Researcher: An exposed phenylalanine sits on a strand of our target, reactive intermediate/imine deaminase, facing a 66-residue minibinder.

The target is MKKVYSTDQAPAAIGPYSQAVEVDNTLYISGQIPLNPETMEVVGDSIEGQTHQVMKNVGAILKEAGLDYTNLVKTTILLDSMEDFATVNDIYASYLEEPYPTRAAFEVSRLPKDVKVEIEGIAKRA

The starting binder is GREFSFISNTGRLYTVLATETKKDHWLLRVLDENGNQVRPYKAVLPMEDDEEFAATVADVLRRELQ

Predicted starting complex, target first:
């Protein structure tokens, strides 16, 4: 019995996926790329601006489910270049509080729309 | 280092040879079914459990590889 969450404060799902689904108090959040949710365009080419937008998109989805960043238990960060890891990490951390979610980061060859960063997450409701 | 194999979404076998270059940073060398190297991948992976490590890597690489 899965519950689907959708908000216009995060980029719309344009394909066979949901922004997020919850099963047994666990919220699975689809990978967020740095699209402006109103325009559906990439917010710019800086890693800083892109990472902020990704985190805001994740936050909007959490909020729609009645949660916040402190509910994240796992994140996966996908990067077009590991050279961006330190910058992404600093910004990512600025949205979070201890205890932090578990985290993996990968350098990958292709991200949608040639973005520099994508973050997916898993959150747990109390 | 760690070594494991996985099957791609198209049914091809890949072998991953993971070498830790510094704490939690990994170079992932990938071999196709003929033993030829595919481009290497870089990752930051904190997990101590070999099965969790392998599953996490395989999930991401299935997005990358045919």
């Amino acid at each position: 019995m899965k519950k689907v969450y959708s908000t216009d404060q995060a980029p719309a799902a344009i394909g066979p996926y949901s922004q997020a689904v919850e099963v047994d108090n666990t919220l699975y959040i689809s990978g967020q790329i740095p699209l402006n949710p109103e325009t559906m365009e990439v917010v710019g080419d800086s890693i800083e601006g892109q990472t902020h937008q990704v985190m805001k998109n994740v936050g909007a989805i959490l909020k729609e489910a009645g949660l916040d960043y402190t509910n994240l238990v796992k994140t996966t960060i996908l990067l077009d270049s590991m050279e961006d890891f330190a910058t992404v990490n600093d910004i990512y951390a600025s949205y979070l509080e201890e205890p932090y979610p578990t985290r993996a980061a990968f350098e990958v060859s292709r991200l949608p729309k040639d973005v520099k960063v994508e973050i997916e997450g898993i959150a747990k409701r109390a | 280092g760690r070594e494991f194999s996985f099957i791609s979404n198209t049914g091809r076998l890949y072998t991953v040879l993971a070498t830790e270059t510094k704490k939690d940073h990994w170079l992932l060398r990938v071999l196709d079914e003929n033993g030829n190297q595919v481009r290497p991948y870089k990752a930051v992976l904190p997990m101590e459990d070999d099965e969790e490590f392998a599953a996490t890597v395989a999930d991401v690489l299935r997005r990358e590889l045919q």

Modeller: Every structure and binding outcome here is a computational prediction, not a measurement. The best design so far serves as the template for each round.

Researcher: The binder's helix residue E64 touches target V108 and hydrogen-bonds to S109. Should I expect E64R to change binding?

Modeller: Yes, for the better, by prediction. R64 keeps the V108 contact and hydrogen-bonds to the backbone of target R110, perhaps because a long hydrogen-bond donor suits that loop. E64R enters the template.

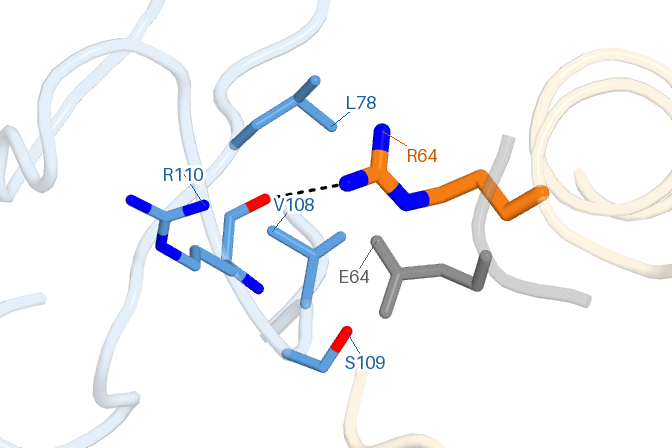
E64R beside target V108, S109 and R110, with the old side chain gray, the new one orange and target residues blue. Here and below, any dashes link polar atoms that lie close in one sampled model; the text counts only contacts that most of the models share.

Researcher: On the binder's strand, K42 touches target M82 and E107, pairing backbones with the latter, while A43 touches F106. After K42I+A43F, how well does it bind?

Modeller: Probably far less well. No reliable binding arrangement emerges. A ring at 43 may crowd F106, though either substitution could be responsible.

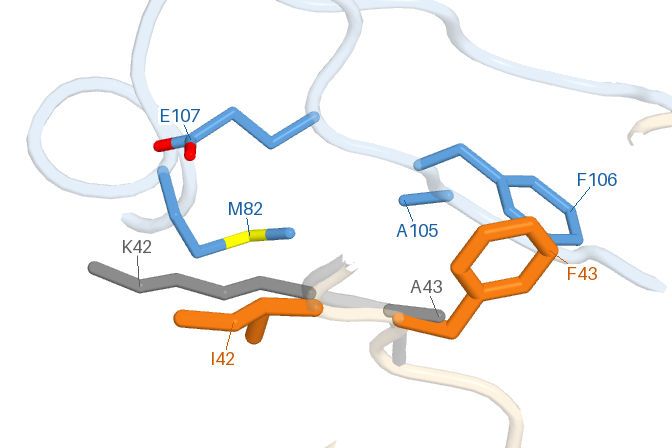
K42I+A43F laid onto the template's pose, near target M82, F106 and E107.

Researcher: The binder's helix rests V57 against target F106. How would V57A change the interaction?

Modeller: It is predicted to weaken it greatly, leaving the binder's placement uncertain. Alanine may be too small to support the packing around F106.

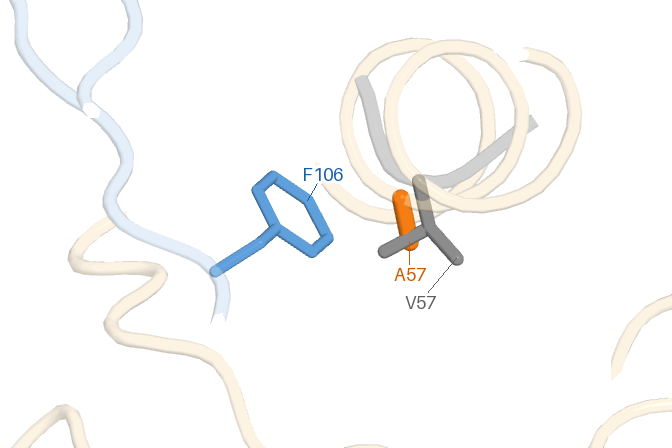
V57A laid onto the template's pose, beside target F106.

Researcher: Binder A43 meets target F106, while V44 touches M82, F85 and A105 and pairs backbones with A105. Does A43Y+V44I bind more tightly or more loosely?

Modeller: Much more loosely, the predictions say, with no dependable pose. Crowding at 43 is again plausible, but V44I's effect cannot be separated out.

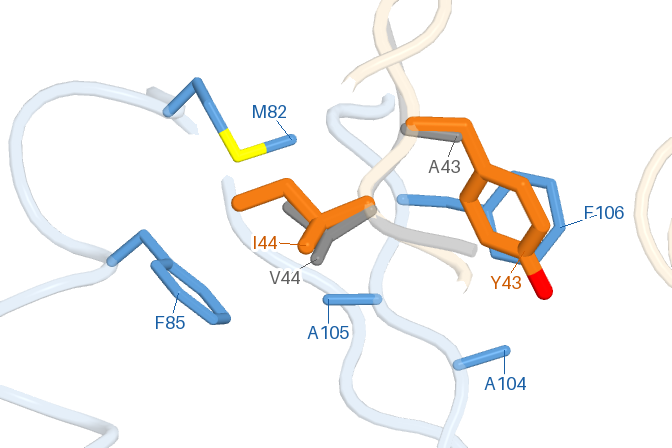
A43Y+V44I overlaid on the template's pose, near target M82, F85, A105 and F106.

Researcher: On the binder's helix, V60 touches target F106 and R63 forms a salt bridge with E120. Would V60E+R63L be a gain or a loss?

Modeller: A predicted loss. The bridge disappears, and E60, still against F106, sits near the like-charged E120. Binder L28 and V57 also leave F106. Trading attraction for repulsion probably hurts.

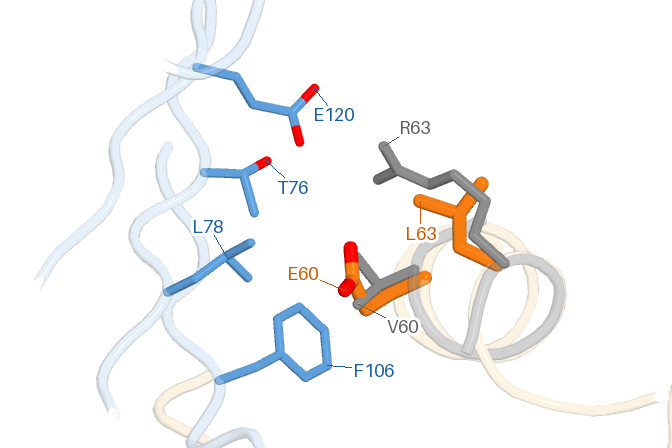
V60E+R63L near target F106 and E120.

Researcher: Binder strand residue Y41 grazes target E107, and R63 pairs with E120. Were the binder to carry Y41N+R63K, how would it fare?

Modeller: Likely far worse than the template. Yet N41 still grazes E107 and K63 keeps the salt bridge, so the contacts don't explain the drop.

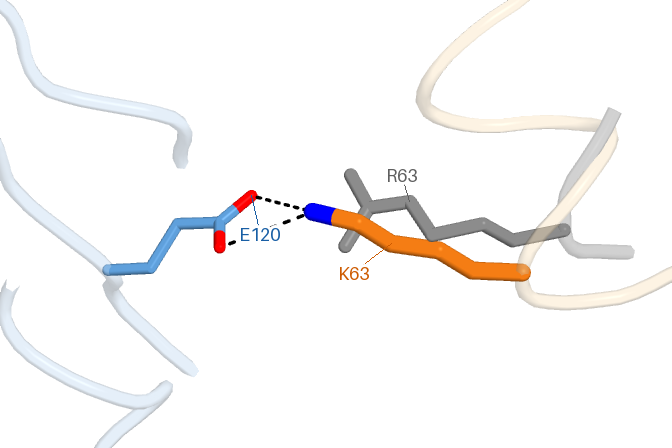
R63K beside target E120.

Researcher: Binder K42 lies against target M82 and E107, and V60 against F106. Should I expect K42T+V60L to leave binding intact?

Modeller: Expect a large change for the worse, with no trustworthy placement. Threonine may lack the reach for lysine's packing, but leucine could contribute too.

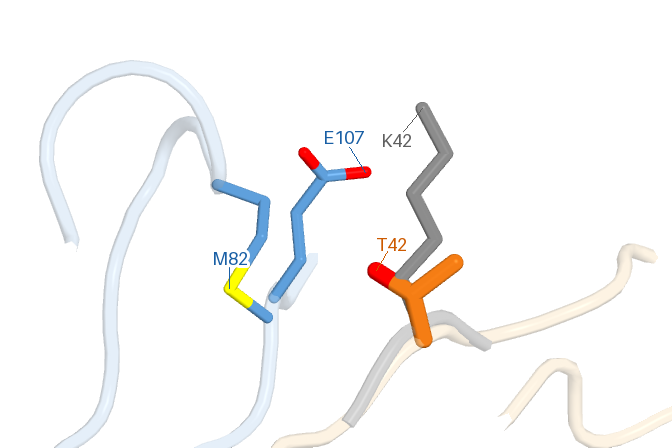
K42T laid onto the template's pose, near target M82 and E107.

Researcher: In the template, loop residue R39 rests on target S109. How well does R39F bind?

Modeller: Probably less well. F39 only brushes S109, suggesting that a rigid, nonpolar ring suits this polar spot poorly.

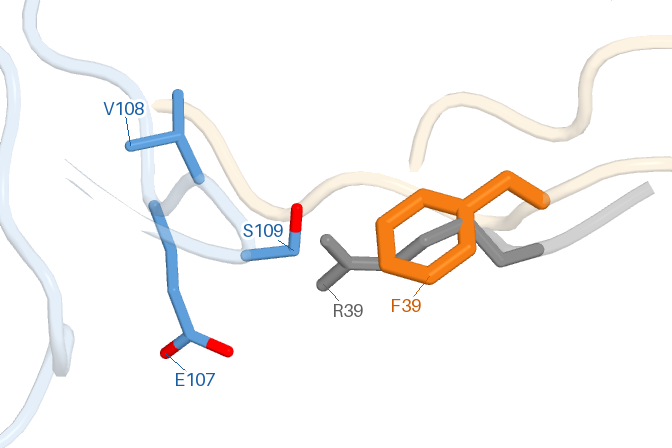
R39F near target E107, V108 and S109.

Researcher: Binder loop residue L45 touches target A104 and F106, and V60 also meets F106. How would L45V+V60W change the interaction?

Modeller: It would weaken it sharply, as modelled. W60 reaches target L78, F106 and V108, but V45 loses A104, and binder T56 and V57 come off F106. The bulky ring may displace the helix, or the shorter valine may loosen the loop.

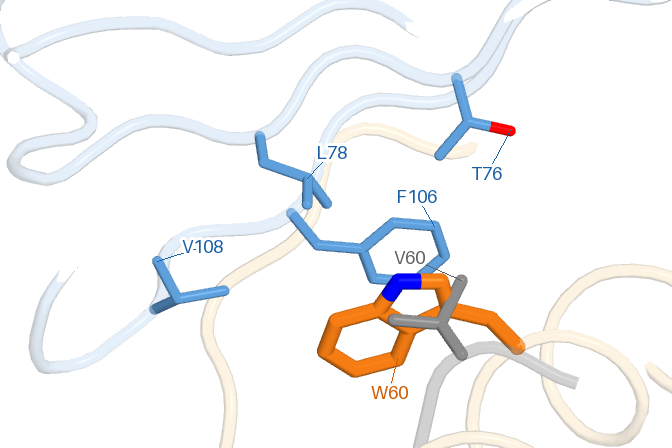
V60W among target L78, F106 and V108.

Researcher: Binder A43 meets target F106, while R64 contacts V108 and the R110 backbone. Is A43W+R64M tighter or looser than the template?

Modeller: Far looser in prediction, and no convincing pose appears. Every aromatic tried at 43 accompanies a large loss, which suggests limited room, although none comes alone. Methionine also lacks arginine's hydrogen-bond donors.

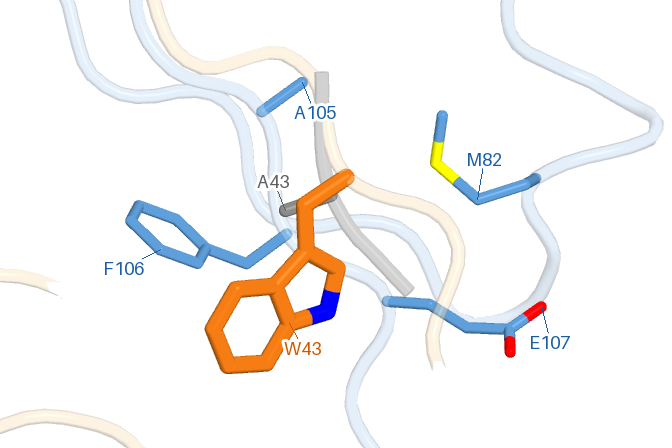
A43W near target A105, F106 and E107.

Researcher: Binder V57 and V60 both lean on target F106. Would V57W+V60K be a gain or a loss?

Modeller: A large predicted loss, with the binding arrangement unresolved. Extra bulk and a partly buried charge could each disrupt this nonpolar cluster.

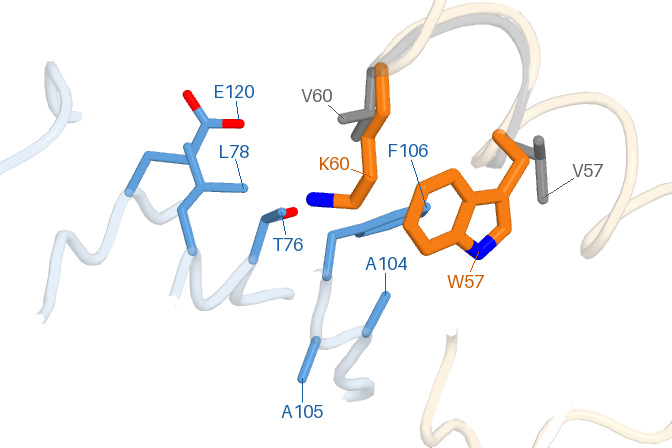
V57W+V60K overlaid on the template's pose, near target L78, F106 and E120.

Researcher: Binder R39 touches target S109, and V44 touches M82, F85 and A105. How would a binder carrying R39T+V44A fare?

Modeller: Likely worse than the template. T39 has no lasting contact. A44 keeps the backbone bond to A105 but packs only against F85, which binder H25 now also meets. Both shortened side chains may cost useful packing.

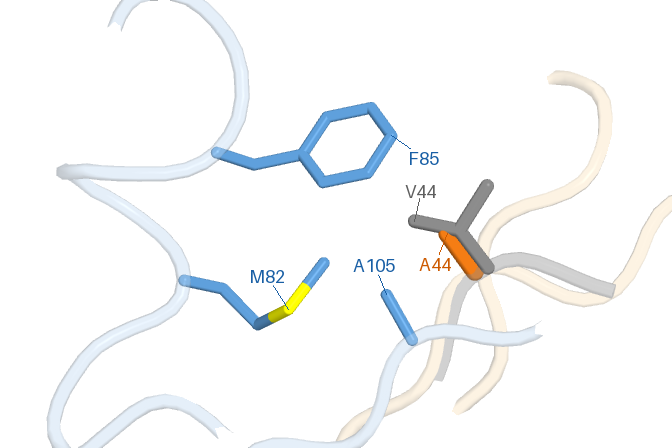
V44A beside target M82, F85 and A105.

Researcher: Should I expect R39A alone, at the binder's contact with target S109, to change binding?

Modeller: Yes, expect it to worsen. A39 makes no stable contact with the target. Together with R39F, this suggests that arginine's long, polar side chain is useful here.

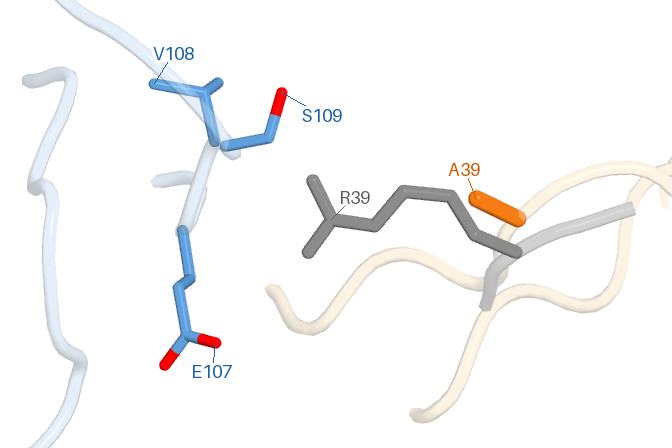
R39A near target E107, V108 and S109.

Researcher: The binder's helix puts D59 near the like-charged target E120, and V60 on F106. After D59E+V60F, how well does it bind?

Modeller: Probably better than before. E59 forms a salt bridge with target K74, and F60 spans L78, F106 and V108, though binder V57 leaves F106. Better charge pairing, broader nonpolar packing or both may explain it. Both substitutions join the template.

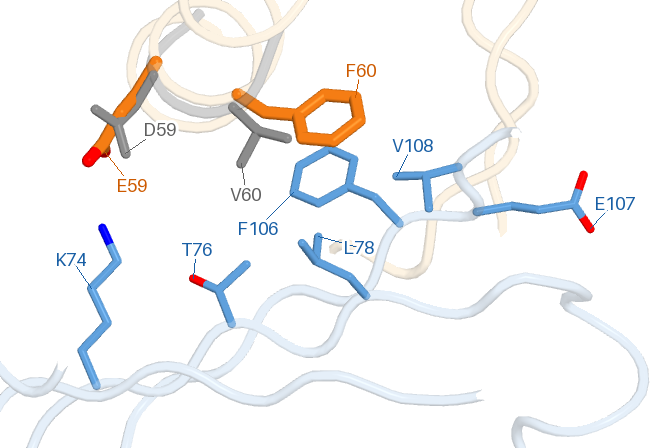
D59E+V60F near target K74, L78, F106 and V108.

Researcher: With binder E59 now paired with target K74, how would E59R change the interaction?

Modeller: It is predicted to weaken it. R59 places a positive charge near K74, presumably turning attraction into repulsion. The template keeps E59.

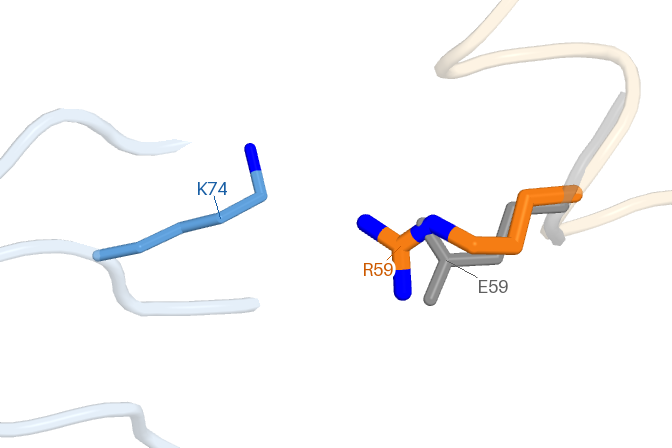
E59R beside target K74.

Researcher: Binder L45 covers target A104 and F106, and R63 bridges to E120. Does L45S+R63K bind more tightly or more loosely?

Modeller: Far more loosely, as computed. S45 loses steady contact and binder V44 stops packing against target A105, although K63 keeps its bridge and binder K42 gains one with E107. Lost nonpolar packing is a plausible cause, but R63K also figures in an earlier large loss.

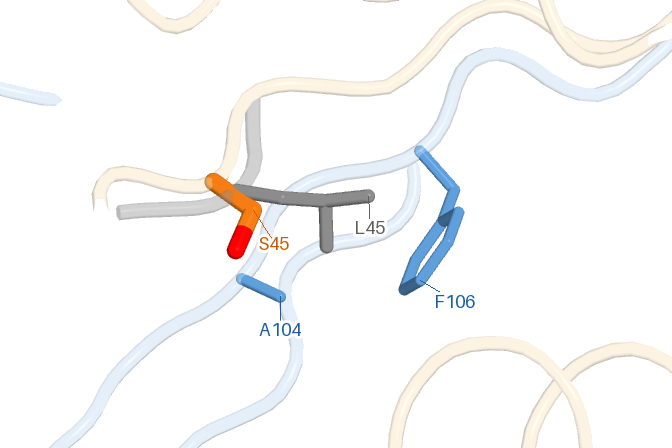
L45S near target A104 and F106.

Researcher: In the template, strand residue H25 just brushes target F85, and loop residue P46 grazes R103. Would H25F+P46D be a gain or a loss?

Modeller: A predicted gain. F25 nestles against target M82 and F85, and D46 forms a salt bridge with R103, while binder L45 leaves F106. A ring on a nonpolar patch and an acid beside arginine could each help. Both are carried forward.

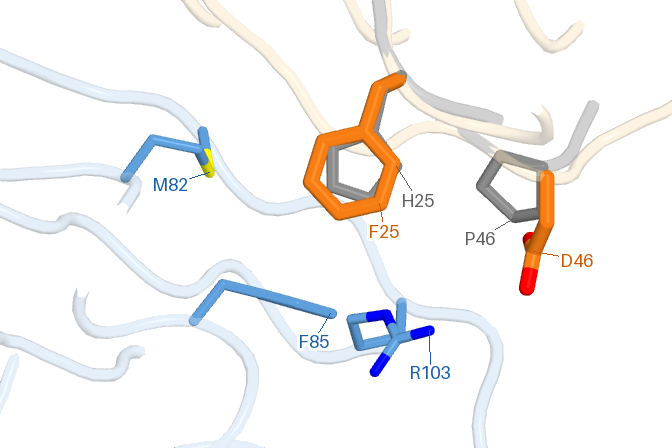
H25F+P46D near target M82, F85 and R103.

Researcher: Which design comes out best overall?

Modeller: The one carrying H25F+P46D+D59E+V60F+E64R. It is predicted to bind far better than the start, with a confidently modelled interface.

Its sequence is GREFSFISNTGRLYTVLATETKKDFWLLRVLDENGNQVRPYKAVLDMEDDEEFAATVAEFLRRRLQ

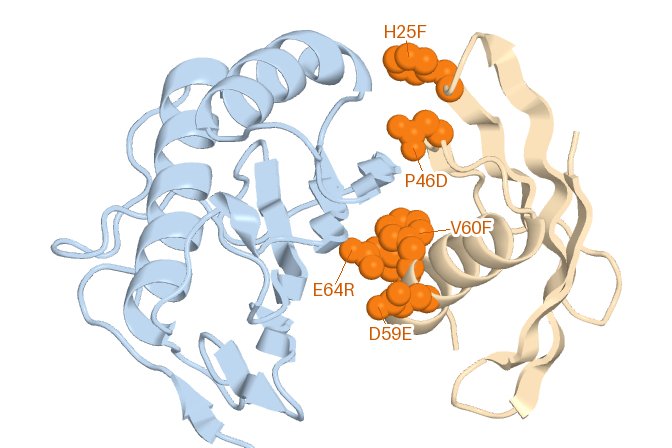
The final complex, with the target pale blue, the binder pale orange and side chains that differ from the start as orange spheres.

Researcher: What does this target want from a binder?

Modeller: The predictions favor a binder strand that pairs backbones with target E107 and A105, here through K42 and V44, and nonpolar packing around target F106 from binder L28, a small A43 and an aromatic F60. Binder F25 and V44 cover target M82 and F85, while L45 covers A104.

Around that core they favor complementary charges: acids at binder 46 and 59 for target R103 and K74, and arginine at 63 for E120. Arginine also suits binder 39, which ends up hydrogen-bonded to target S109. It is favored over glutamate at 64 too, although R64 is not among the final contacts.

They disfavor shrinking binder 57, replacing R39 and putting a positive charge at 59. On the weaker evidence of paired substitutions, they also argue against aromatics at 43, replacing K42 or R63, shorter side chains at 44 or 45, and a charge at 60.